Antibody replacements against a single-stranded DNA-binding protein

The antibody Fv studied here covers a patch of strands and loops on a single-stranded DNA-binding protein from Candidatus Pseudoruminococcus, where exposed aromatic side chains lie among acidic and basic ones. All structures and binding effects are model predictions, and experiments might show something different.

Target: MLNKVMLQGRLTDYPELKHTKSNKAVVDFFLAVEENRAVNGERNSNFFRCEAWGSTAEFICKYFEKGQQIIVDGRLSSNTYTDKDNVKRTNIFIVVEGVNFCGAKSSEAQQKEFENSFDTDMDVIS

Starting Fv: VH: EVQLVESGGGLVKPGGSLRLSCAASGYTISNTGMHWVRQAPGKGLEWIGYINNIVGRLHYNEKFKTRFTISVDKAKNSAYLQMNSLRAEDTAVYYCTRDLFFSPSLDYWGQGTLVTVSS VL: DIQMTQSPSSLSASVGDRVTITCRASEDILNSLAWYQQKPGKVPKLLIYDASTLHTGVPSRFSGTGSGTDYTLTISSLQPEDVATYFCQQSYNIPRTFGQGTKLEIK

In silico complex, binder last:
Amino acid sequence: MLNKVMLQGRLTDYPELKHTKSNKAVVDFFLAVEENRAVNGERNSNFFRCEAWGSTAEFICKYFEKGQQIIVDGRLSSNTYTDKDNVKRTNIFIVVEGVNFCGAKSSEAQQKEFENSFDTDMDVIS
Amino acid sequence: EVQLVESGGGLVKPGGSLRLSCAASGYTISNTGMHWVRQAPGKGLEWIGYINNIVGRLHYNEKFKTRFTISVDKAKNSAYLQMNSLRAEDTAVYYCTRDLFFSPSLDYWGQGTLVTVSS
Amino acid sequence: DIQMTQSPSSLSASVGDRVTITCRASEDILNSLAWYQQKPGKVPKLLIYDASTLHTGVPSRFSGTGSGTDYTLTISSLQPEDVATYFCQQSYNIPRTFGQGTKLEIK
Repeated sequence: MLNKVMLQGRLTDYPELKHTKSNKAVVDFFLAVEENRAVNGERNSNFFRCEAWGSTAEFICKYFEKGQQIIVDGRLSSNTYTDKDNVKRTNIFIVVEGVNFCGAKSSEAQQKEFENSFDTDMDVIS
Repeated sequence: EVQLVESGGGLVKPGGSLRLSCAASGYTISNTGMHWVRQAPGKGLEWIGYINNIVGRLHYNEKFKTRFTISVDKAKNSAYLQMNSLRAEDTAVYYCTRDLFFSPSLDYWGQGTLVTVSS
Repeated sequence: DIQMTQSPSSLSASVGDRVTITCRASEDILNSLAWYQQKPGKVPKLLIYDASTLHTGVPSRFSGTGSGTDYTLTISSLQPEDVATYFCQQSYNIPRTFGQGTKLEIK
């Protein structure tokens, strides 16, 4: 089934690379995506939770910082848990599959290294 | 109207402690960041650290990490800077500043509160 | 830590002059640079972010350029109310760091 999301936004925080018990790289972050319209004279943002794994996580943490624009593509995922009040809750988040630099602020050297890194690491299945 | 009002500054002896408050009004701090920055008299600006209120994540300048603690009370729409083991070089005006995540920038600054550390 | 070095430390100029202030980072900061204005006795005010984007309500005589390690704030026609100290700031890495400031006076 088709499940694809594409967003351009800004990282709300400095990405922090973590590792699972099996030593898989992971990063969680929120993207701020600005609304096209101002409300009450202020622009508002929507905040989307993102999760990346493996070489994608390592790349995001290496080349992107808080406030920097990023283009992500991936898929929506969800999980369900029971909270302390015995109520089922559903978290919805984006699993990042692809990352791109955006705008005139990205360096050509960084984009070339990103492209070369993906070619080198494409044998790693996540 | 957006306002940030710092308070809790004053005169303190070396080795003492102070807790600074930053009361926000005109907006809700929950989906923002809050930074603390200081300016010694006649000197430049020095970043202390920040809290990301979306996830409650803290970041510190390593220079201050062992002595200073940033916290927030969302119910009071306020942020705090706990300063311990104060030294003479900590004498400065302390600002809280707002981060709306739309830019790597600090768009609104409080008026500051003066901390003087002196025998 | 990324060091930010401003030049000059101070300058005097006449009303109507074009004024240029530079800021050099010790490493590439990928345009994660802001400029602040601090008028005497006042708090800092954001002028420019992302190296070149003018903050809302800032007069169009202010502009920012640069990339990599070298950035410039320009005032195209100096006005009396522009007397201030100007600071650059990088936000690429923790700790966020400021330049030492440039004091601008009217001659």

Numbering is sequential along each chain. Each design is made from, and compared with, the template, meaning the best design so far.

1. Heavy Leu58 in CDR-H2 has no steady target contact, while heavy Asp99 in CDR-H3 forms a salt bridge with target Lys66. What does heavy L58T/D99G do? Predicted affinity is far lower, and no reliable pose emerges. Losing the charge pair is a plausible cause, though the replacements are not separated.

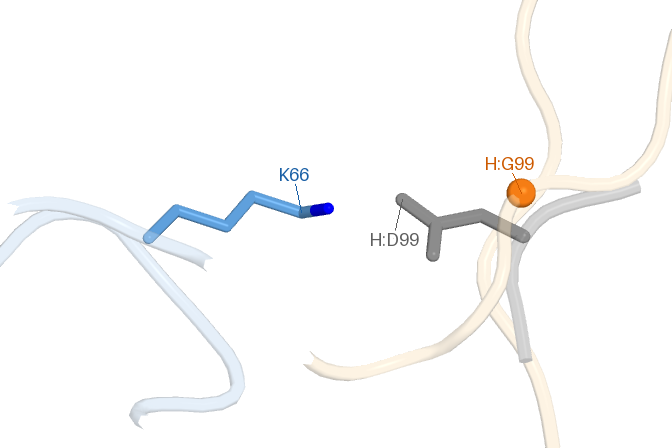
Heavy D99G overlaid on the template's pose near target Lys66, with the old side chain gray, the new orange and target residues blue. Throughout, dashed lines are the polar contacts of just the one model drawn; the text follows the consensus of the predictions, so the two can differ.

2. In CDR-H2, heavy Val55 rests on target Phe30. Heavy Arg57 lies against target Asp13, pairs with its charge and that of Glu16, and hydrogen-bonds to the Tyr14 backbone. How does heavy V55I/R57D fare? It ranks far lower, with no dependable placement. Aspartate would probably repel the acids that arginine attracts, but the bulkier isoleucine may also contribute.

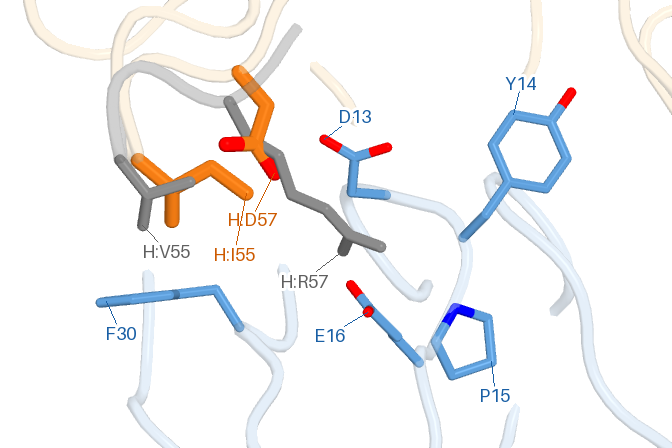
Heavy V55I/R57D with target Asp13, Tyr14, Glu16 and Phe30.

3. Can heavy D99E, which keeps the negative charge, stand in for the aspartate paired with target Lys66? The replacement is predicted to be very harmful, leaving the pose uncertain. Charge alone seems insufficient: glutamate's extra methylene may misplace the carboxylate or crowd its neighbors.

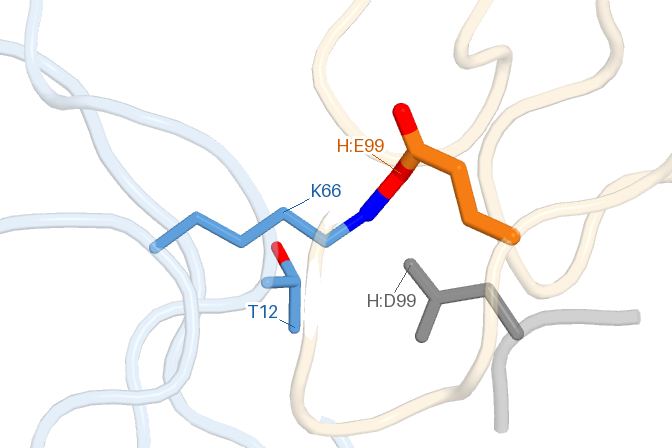
Heavy D99E with target Thr12 and Lys66.

4. Heavy Ile54 in CDR-H2 sits against target Thr12, Phe30 and Phe47. What follows from heavy I54T? Predicted affinity is much lower, and the binding mode is unresolved. Threonine is smaller and brings a hydroxyl to a largely nonpolar patch, so it probably covers the rings poorly.

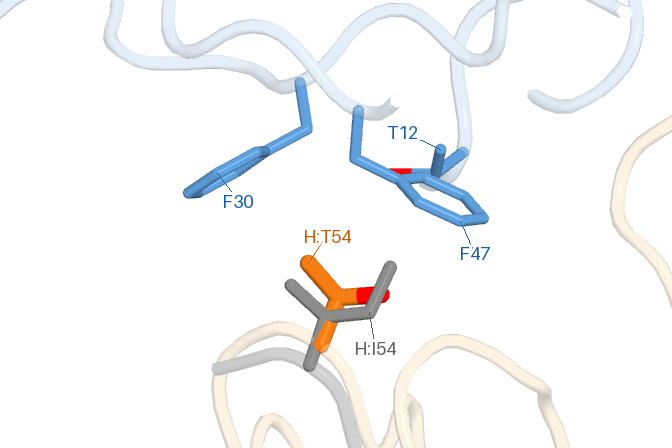
Heavy I54T with target Thr12, Phe30 and Phe47.

5. Heavy I54L/D99G alters both the isoleucine on that aromatic patch and the partner of target Lys66. Where does it rank? Far lower, without a trustworthy pose, so the starting Fv remains the template. Every design that changes heavy Asp99 has fallen sharply, which casts suspicion on the glycine and leaves leucine's effect open.

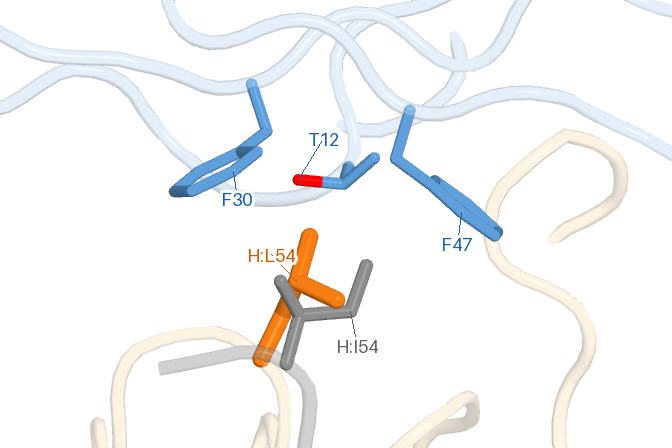
Heavy I54L with target Thr12, Phe30 and Phe47.

6. Heavy Phe101 in CDR-H3 touches target Thr12, Phe47 and Lys66. What is the effect of heavy F101L? Predicted affinity is higher, and this becomes the template. Leucine retains only the Thr12 contact, while heavy Ile54 loses its packing on Thr12 and heavy Arg57 its packing on Asp13. The contacts do not explain the gain; perhaps the smaller side chain fits more easily.

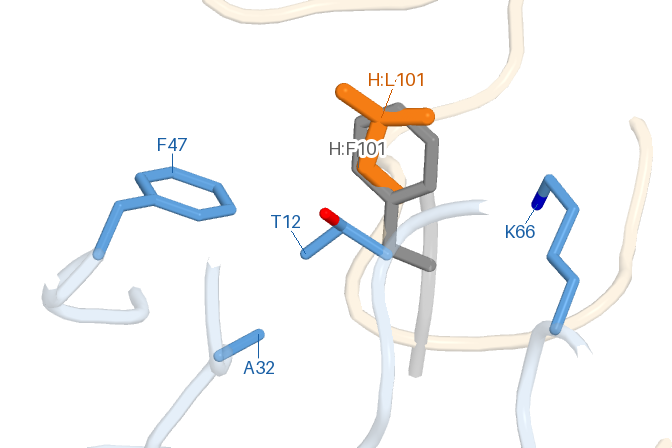
Heavy F101L with target Thr12, Ala32, Phe47 and Lys66.

7. Heavy His59 in CDR-H2 hydrogen-bonds to target Asp13 and lies against it and Tyr14. How does heavy H59D compare? It ranks much lower and cannot be placed with confidence. The likely reason is that a ring able to donate a hydrogen bond gives way to a negative charge beside Asp13.

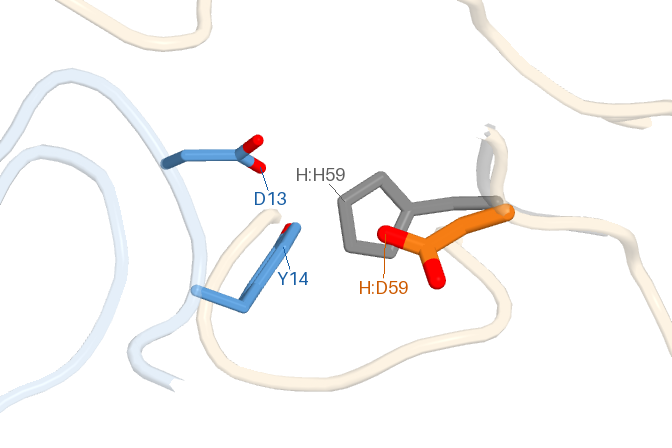
Heavy H59D overlaid on the template's pose near target Asp13 and Tyr14.

8. Heavy Gly33 in CDR-H1 makes no consistent target contact, and heavy Ile54 now touches target Phe30 and Phe47. What comes of heavy G33A/I54L? The pair is predicted to be helpful and is carried forward. Leucine reaches Thr12 as well as both rings, while alanine stays out of contact. Heavy Tyr50, Phe102 and Pro104 gain packing on target Asp13, Arg43 and Arg10, respectively. Leucine may fit better, or alanine may steady its loop; neither can be credited alone. Leucine's acceptance here further implicates D99G in design 5, although the template differs.

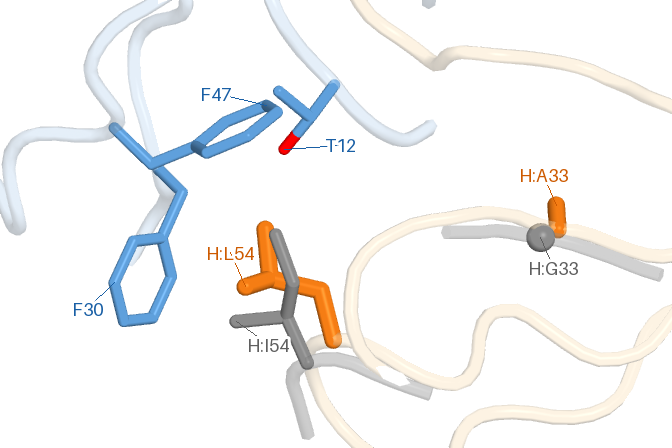
Heavy G33A/I54L with target Thr12, Phe30 and Phe47.

9. In this template heavy Leu101 contacts target Thr12 and Phe47, and light Leu30 in CDR-L1 grazes target Gln68 and Gln110. What happens with heavy L101I/light L30F? Predicted affinity is far lower. The new phenylalanine rests on Gln110, but isoleucine keeps only Thr12. Heavy Tyr50 loses its packing on Asp13, and heavy Phe102 and light Tyr49 lose contacts with Arg43. Isoleucine's branching near the backbone may disturb CDR-H3, though the light replacement could also be responsible.

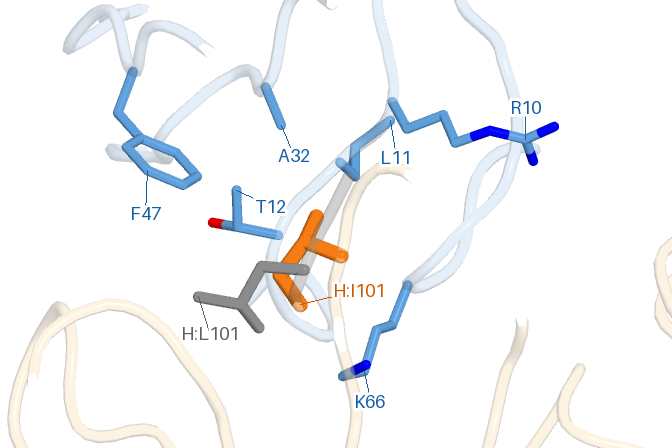
Heavy L101I with target Arg10, Thr12, Phe47 and Lys66.

10. Light Ser32 in CDR-L1 brushes target Gln68, and light Asp50 in CDR-L2 forms a salt bridge with target Arg10. How does light S32Y/D50N rank? Much lower. Tyrosine settles against Gln68, but the neutral asparagine only skims Arg10. The added packing probably cannot repay the lost charge pair, and tyrosine's bulk may carry its own cost.

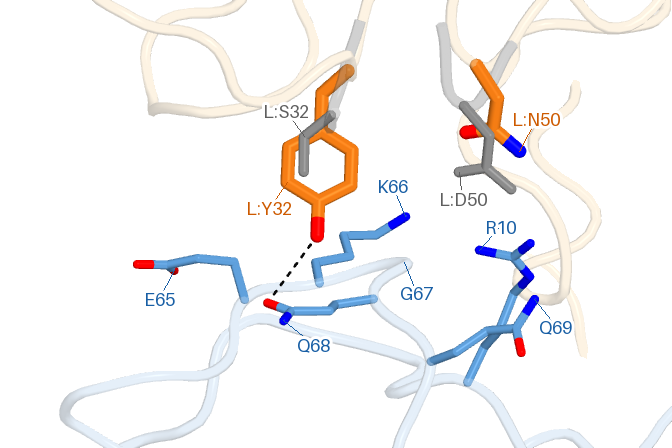
Light S32Y/D50N with target Arg10 and Gln68.

11. What if heavy L101G removes the side chain that meets target Thr12 and Phe47? This is predicted to be very harmful, and no convincing pose is found. Although leucine outranks phenylalanine, smaller is not always better: glycine presumably leaves a gap and loosens the loop.

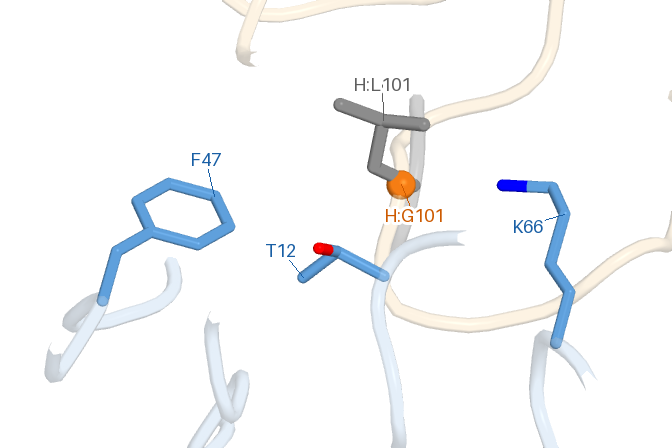
Heavy L101G with target Thr12, Phe47 and Lys66.

12. Heavy Ser105 in CDR-H3 has no lasting contact with the target. Does heavy S105G matter? The design ranks higher and becomes the template. Glycine makes no steady contact either, but heavy Ser103 gains a hydrogen bond to target Arg43. Light Tyr49 loses its own bond to Arg43, and heavy Leu101 leaves Phe47. Glycine's backbone freedom may let the loop settle more favorably.

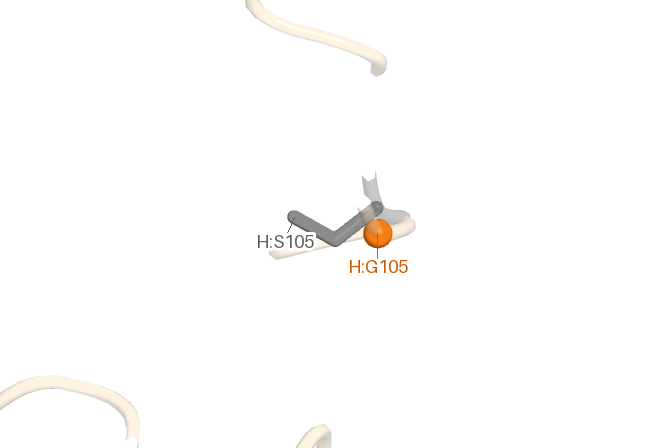
Heavy S105G, with no target residue near enough to draw.

13. Heavy Leu101 now touches target Thr12, while heavy Phe102 spreads across target Glu34, Arg43, Asn44 and Ser45. What does heavy L101I/F102L yield? Far lower predicted affinity. Isoleucine keeps Thr12, but the new leucine lies on Arg10 and Ala32 instead. Heavy Arg57 gains a salt bridge and backbone hydrogen bond with target Asp28, while heavy Asn31, Tyr50 and Leu54 lose packing on Phe47, Asp13 and Phe30, respectively. Losing the broad ring may unsettle the interface, but L101I also appears in design 9 and could share the blame.

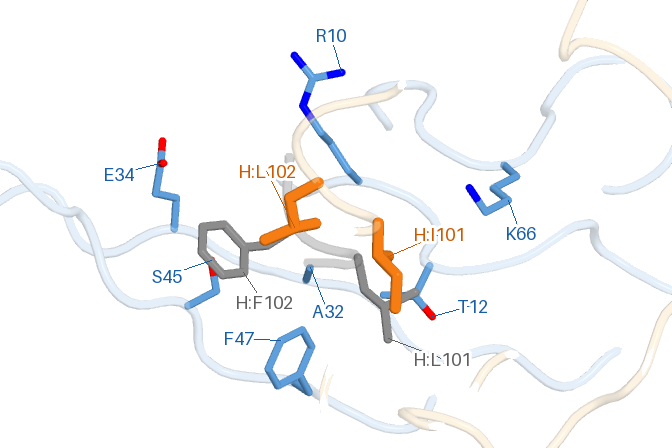
Heavy L101I/F102L with target Arg10, Thr12, Ala32, Glu34 and Ser45.

14. Heavy Pro104 in CDR-H3 rests on target Arg10, and light Tyr92 in CDR-L3 on target Glu65. How does heavy P104Y/light Y92F turn out? It ranks far lower, with its pose in doubt. Exchanging a compact, rigid proline for tyrosine may distort the loop, though the hydroxyl removed near Glu65 could matter too.

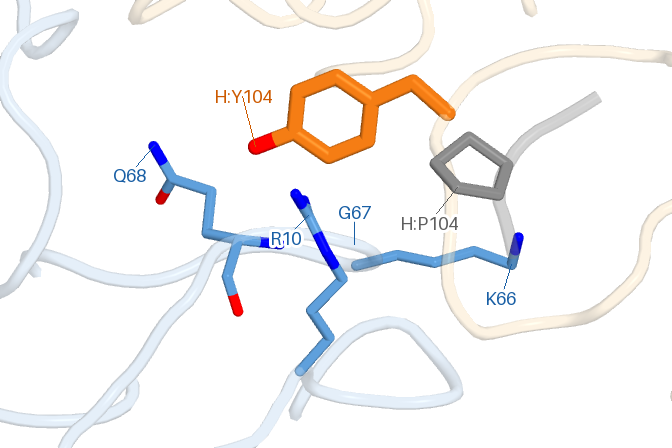
Heavy P104Y with target Arg10, Lys66, Gly67 and Gln68.

15. Light Tyr49, a framework residue, is in only faint contact with target Arg10 and Arg43. What does light Y49K bring? Predicted affinity is lower. Lysine finds no steady target contact, heavy Phe102 loses Arg43 and Asn44, and heavy Ser103 loses its bond to Arg43. The positive charge may push Arg43 away, or tyrosine may have been supporting CDR-H3.

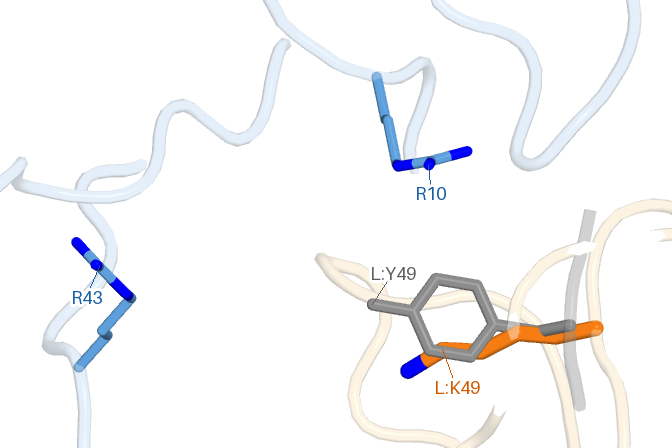
Light Y49K with target Arg10 and Arg43.

Design 12 is the best overall, carrying heavy G33A/I54L/F101L/S105G. It ranks far higher than the starting Fv, and its predicted interface is confident.

Final Fv: VH: EVQLVESGGGLVKPGGSLRLSCAASGYTISNTAMHWVRQAPGKGLEWIGYINNLVGRLHYNEKFKTRFTISVDKAKNSAYLQMNSLRAEDTAVYYCTRDLLFSPGLDYWGQGTLVTVSS VL: DIQMTQSPSSLSASVGDRVTITCRASEDILNSLAWYQQKPGKVPKLLIYDASTLHTGVPSRFSGTGSGTDYTLTISSLQPEDVATYFCQQSYNIPRTFGQGTKLEIK

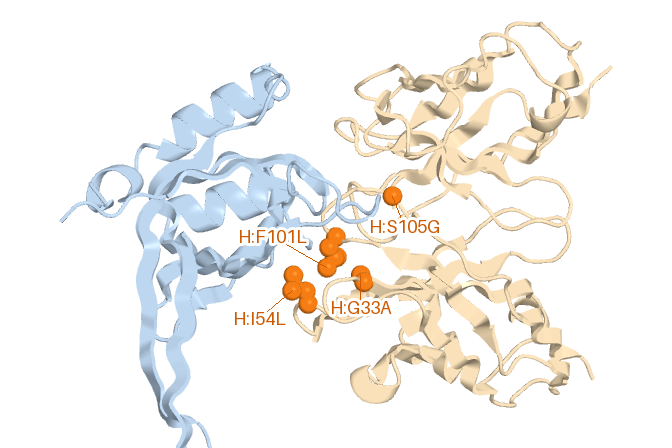
The final complex, with the target pale blue, the binder pale orange and side chains that differ from the start as orange spheres.

For this target, the predictions favor matched charges: heavy Asp99 opposite Lys66, light Asp50 opposite Arg10, and heavy Arg57 opposite Asp13 and Glu16. Heavy Tyr50, Asn52 and His59 complete the hydrogen bonding around target Asp13.

They also favor well-fitted nonpolar side chains: leucine at heavy 54 over target Phe30 and Phe47, leucine at heavy 101 against Thr12, and phenylalanine at heavy 102 by Arg43. The preferred loops keep heavy Pro104 and include heavy Gly105 and Ala33, the last tested only alongside Leu54.

The predictions argue against acids near target Asp13, lysine at light 49, threonine at heavy 54, glycine at heavy 101 and even glutamate at heavy 99. Isoleucine at heavy 101, glycine at heavy 99 and a neutral light 50 are also suspect, though each appears only in combination.